Biochemist: A phenylalanine sits on a helix beside a strand rich in charged residues. That is our site on the DUF7662 domain-containing protein from Methanococcoides, and we start from a 65-residue minibinder.

Target: MGKYSNLGMYLGNQNETRVQLNFSQIDEILEFPLPPAARNHPAWWTNDKDRTHAMDGWLGQGWKAKVDLEMQQVSFINPENILHAKARTGPIRSTTTDAHDFQNQVLDVMSGFYSKELVTDQFPGIPTSIAMVSHDKEIVGYAQYITMDNDKTLPTTKFSIIAEHVWLLEKAAALHKFLVFGNDRRVPEEWLKKYGHLVYDVKFFFYSPEDDRLERFIFE

Starting binder: MRRREDEDGIVLEAENLDVVLEPDGRYVVLTPDGRVEVPPDYEVESIIRFSKRPDLQAVRLRRRR

How do they meet?

Structural biologist: Binder residues 45 to 49 pair as a strand with target residues 214 to 218, near the target's Phe113, and a binder loop follows. Every structure and outcome here is a computed prediction, unverified by experiment. Each variant is compared with the reference, the best design so far.

Biochemist: I claim E45R binds better than the starting design. Do you agree?

Structural biologist: No, it is predicted to bind worse. The binder's Glu45 forms a salt bridge with the target's Arg185 and a backbone hydrogen bond with Ile218, though it lies near the like-charged Glu189. The variant has no reliable pose, but a positive charge facing Arg185 is a plausible problem.

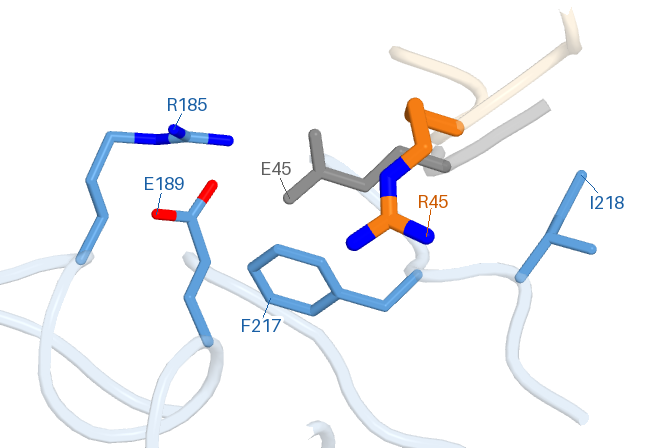
E45R near target Arg185, Glu189 and Ile218, with the old side chain gray, the new one orange and target residues blue. Each close-up shows one of several predicted models, with close polar atoms joined by dashes; some don't hold up in repeat predictions, and the text doesn't count them.

Biochemist: Suppose we introduce I47Y. What happens to binding?

Structural biologist: It is expected to weaken. Ile47 makes a backbone hydrogen bond with the target's Arg216, and with tyrosine the model cannot place the binder confidently. A compact, branched side chain may suit this paired strand better.

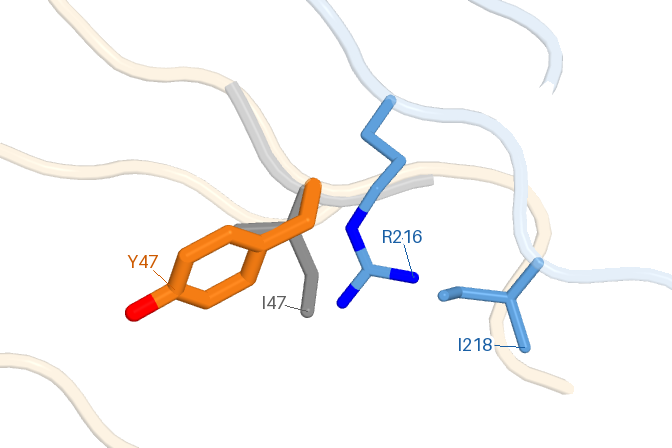
I47Y beside target Arg216 and Ile218.

Biochemist: Is Y27F an upgrade?

Structural biologist: It is a predicted sideways move. Tyr27, on another binder strand, only grazes the target's Ile218, so its hydroxyl may matter little. The variant's pose is uncertain, however.

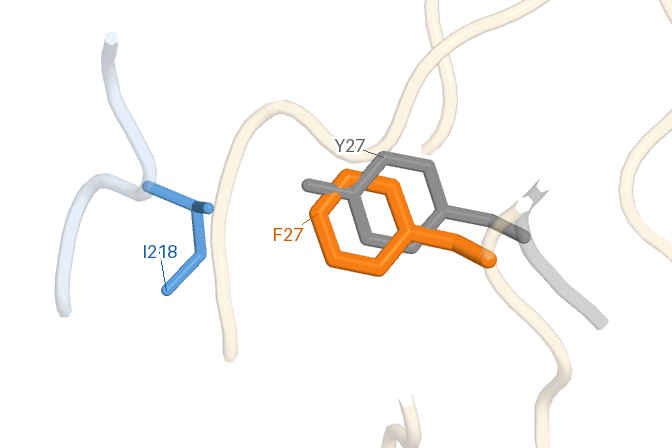
Y27F near target Ile218.

Biochemist: True or false: S51P makes a weaker binder.

Structural biologist: False, it is predicted to be far stronger. Ser51, in the loop, hydrogen-bonds to the target's Asp212. Proline gives up that bond and rests against Val109, Asp212 and Leu214, while the binder's Phe50 gains contact with Asp212. The ring probably covers a nonpolar patch and may stiffen the loop. This becomes the reference.

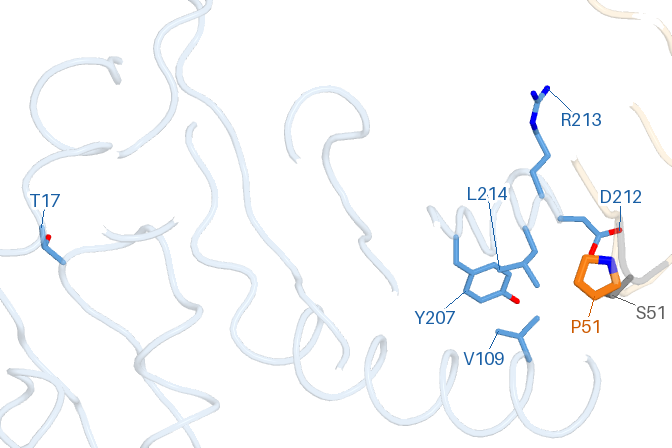
S51P among target Val109, Asp212 and Leu214.

Biochemist: Does V19I hurt or help?

Structural biologist: Neither, by prediction. Neither valine nor isoleucine at this binder position keeps in contact with the target, so the extra carbon has nothing there to engage.

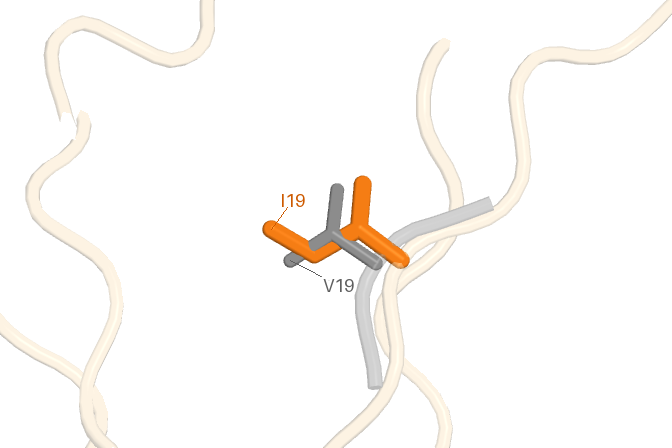
V19I, with no target residue close enough to draw.

Biochemist: My next claim is that S46F beats the reference.

Structural biologist: I disagree; modelled binding is far worse. Ser46 hydrogen-bonds to the target's Glu215 and lies against it and Phe217. Phenylalanine touches both but cannot make that bond. The pose shifts, and the salt bridge from binder Glu45 to target Arg185 disappears. I infer that this spot suits something small and polar.

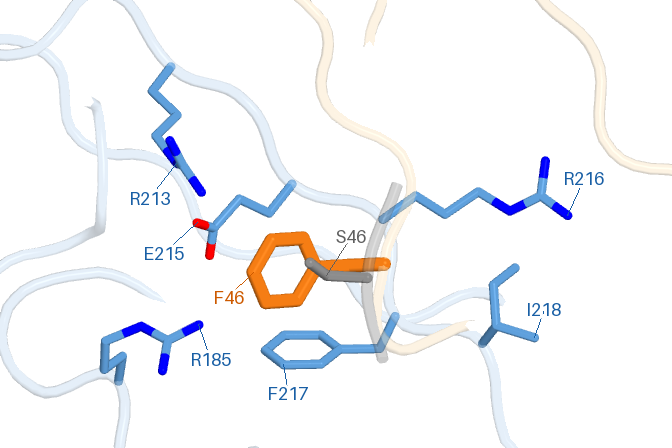
S46F beside target Glu215 and Phe217.

Biochemist: What would F50K do?

Structural biologist: It would probably weaken binding. Phe50 lies against the target's Asp212 and Arg213. Lysine keeps only Asp212, and the binder shifts, bringing its Pro51 against Arg213. An aromatic face can sit well on arginine, whereas lysine offers a like charge.

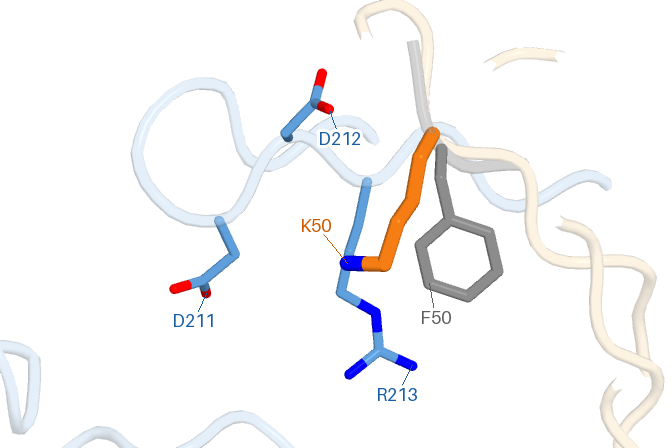
F50K near target Asp212 and Arg213.

Biochemist: Would I48D be a step up?

Structural biologist: No, it is a large predicted downgrade. Ile48 nestles against the target's Arg213 and Glu215; the aspartate variant has no dependable pose. Aspartate might seem a partner for Arg213, but it likely sacrifices nonpolar packing and repels Glu215.

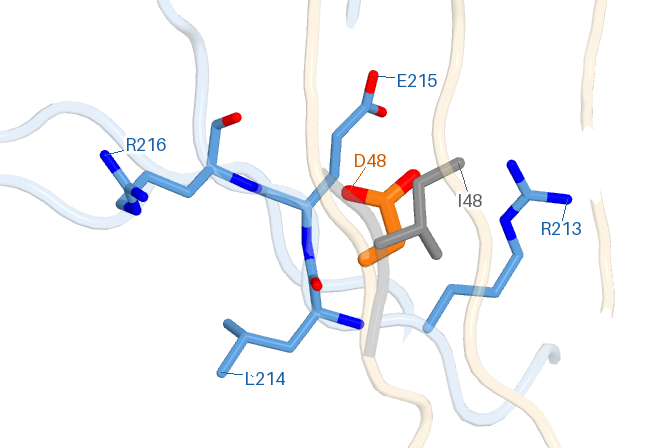
I48D beside target Arg213 and Glu215.

Biochemist: P51A weakens binding: true or false?

Structural biologist: True, and the predicted loss is large. Proline contacts the target's Val109, Asp212 and Leu214, while alanine leaves the pose unresolved. Since serine also does much worse, the ring's shape or rigidity seems to matter.

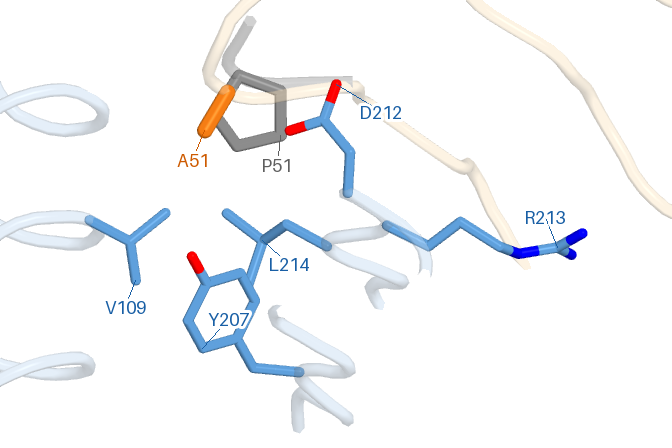
P51A near target Val109, Asp212 and Leu214.

Biochemist: With Pro51 in place, does Y27F help or hurt?

Structural biologist: Neither; computed binding is about level. Tyrosine brushes the target's Ile218 and phenylalanine makes no lasting contact, so that light touch appears dispensable.

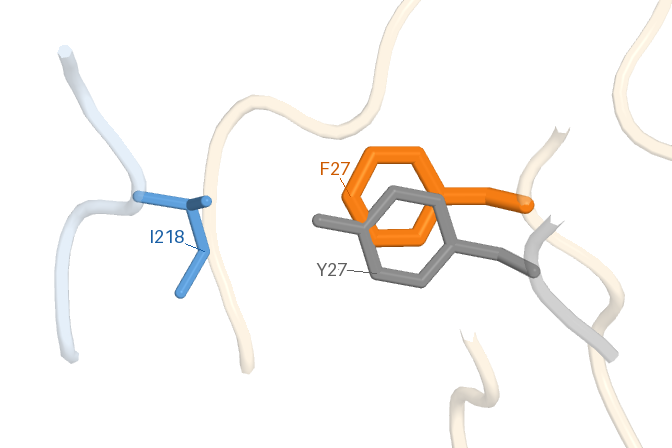
Y27F and target Ile218.

Biochemist: Agree or disagree: F50L is a better binder than the reference.

Structural biologist: Disagree, it is predicted to bind far worse. Phenylalanine covers the target's Asp212 and Arg213, but leucine yields no trustworthy pose. Nonpolar character alone seems insufficient; the flat ring may be what counts.

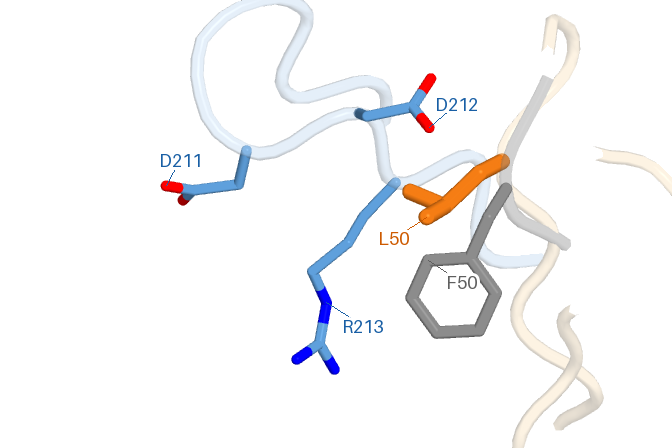
F50L near target Asp212 and Arg213.

Biochemist: And if F50Y goes in?

Structural biologist: Binding is expected to improve. Tyrosine touches the same target residues, Asp212 and Arg213, so the contacts don't explain the gain. Its hydroxyl may suit these charged surroundings while the ring is preserved. This is the new reference, with Tyr50 and Pro51.

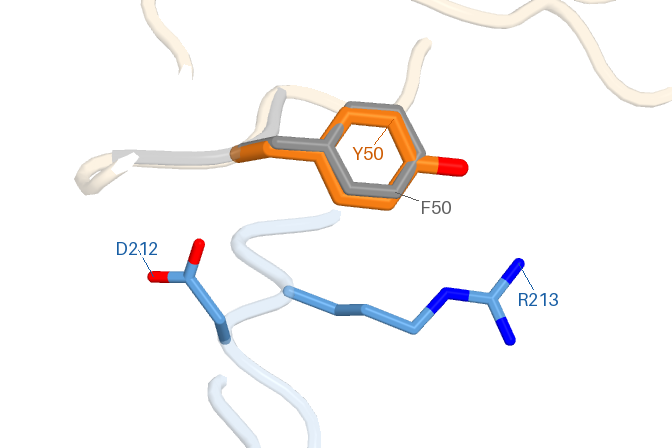
F50Y beside target Asp212 and Arg213.

Biochemist: Is E45F an upgrade over that?

Structural biologist: No, the prediction is about even. Phenylalanine loses the salt bridge to the target's Arg185 but keeps the backbone bond to Ile218 and settles against Glu189 and Phe217. The binder's Arg62 gains a salt bridge with Glu189, while also nearing the like-charged Arg185. Gains and losses may cancel. Glu45 stays.

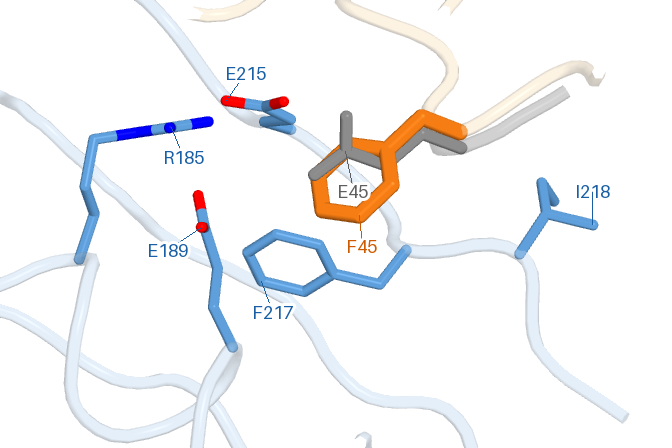
E45F among target Arg185, Glu189, Phe217 and Ile218.

Biochemist: True or false: R65W costs binding strength.

Structural biologist: False, predicted binding barely shifts. Arg65, the binder's last residue, lies near the target's Lys193. Tryptophan removes that like-charge pairing but finds no stable contact, so the repulsion was probably minor.

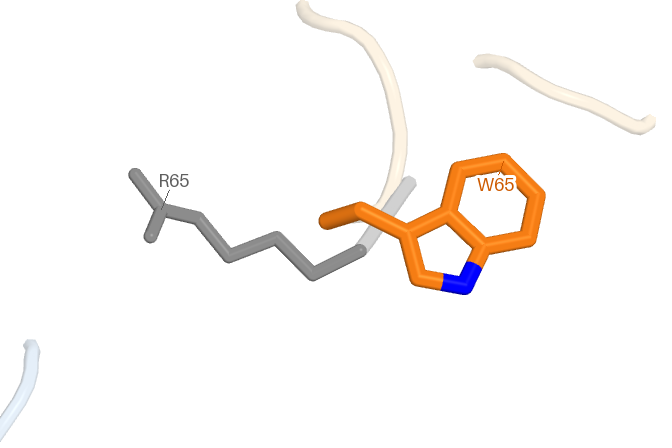
R65W, with no target residue near enough to show.

Biochemist: Tell me whether R49F hurts or helps.

Structural biologist: It helps, in the model. Arg49 leans on the target's Phe113 and makes a backbone hydrogen bond with Leu214. Phenylalanine keeps both and also packs against Leu214. An aromatic ring plausibly suits those nonpolar neighbours better than a charged chain. Phe49 joins the reference.

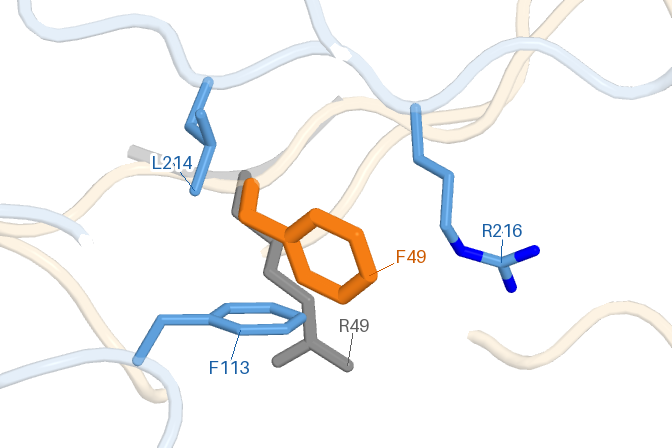
R49F beside target Phe113 and Leu214.

Biochemist: I claim K52R improves on that reference.

Structural biologist: I disagree; it is computed to be about equal. Lysine and arginine both touch the target's Asp212 and hydrogen-bond to it through the backbone, which presumably makes them interchangeable. Lys52 stays.

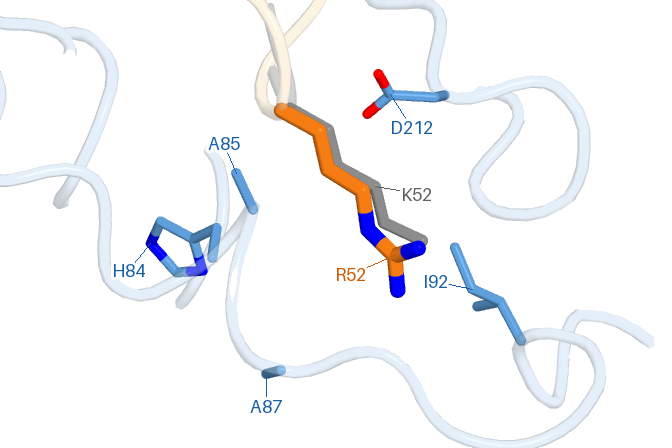
K52R near target Asp212.

Biochemist: Which design is best overall?

Structural biologist: The one carrying R49F, F50Y and S51P. It is predicted to bind far better than the start, with a confidently modelled interface.

Final binder: MRRREDEDGIVLEAENLDVVLEPDGRYVVLTPDGRVEVPPDYEVESIIFYPKRPDLQAVRLRRRR

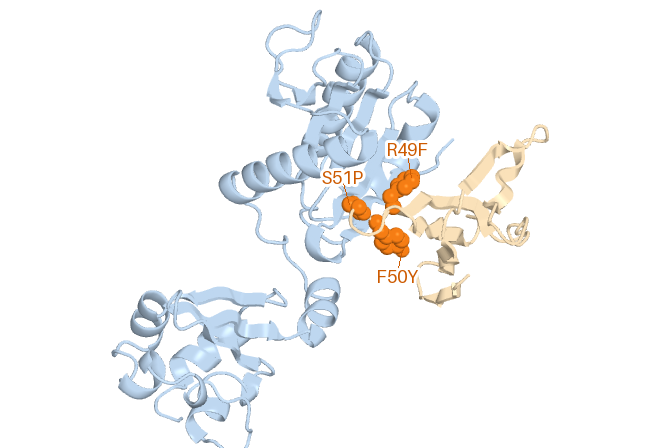
The final complex, target pale blue and binder pale orange, with side chains that differ from the start as orange spheres.

Biochemist: So what does this target want from a binder?

Structural biologist: The predictions favor a strand whose positions 45, 47 and 49 make backbone hydrogen bonds to the target's Ile218, Arg216 and Leu214. Along it, they favor small, polar Ser46 by the target's Glu215, isoleucine at 47 and 48, and Phe49 against the target's Phe113 and Leu214. In the loop, they favor an aromatic ring at 50, preferably tyrosine, on the target's Arg213, and above all Pro51 against the target's Val109 and Leu214.

Binder position 45 accepts glutamate or phenylalanine, and the substitutions at 19, 27, 52 and 65 change little. The predictions argue against arginine at 45, bulky rings at 46 or 47, aspartate at 48, lysine or leucine at 50, and giving up the proline at 51.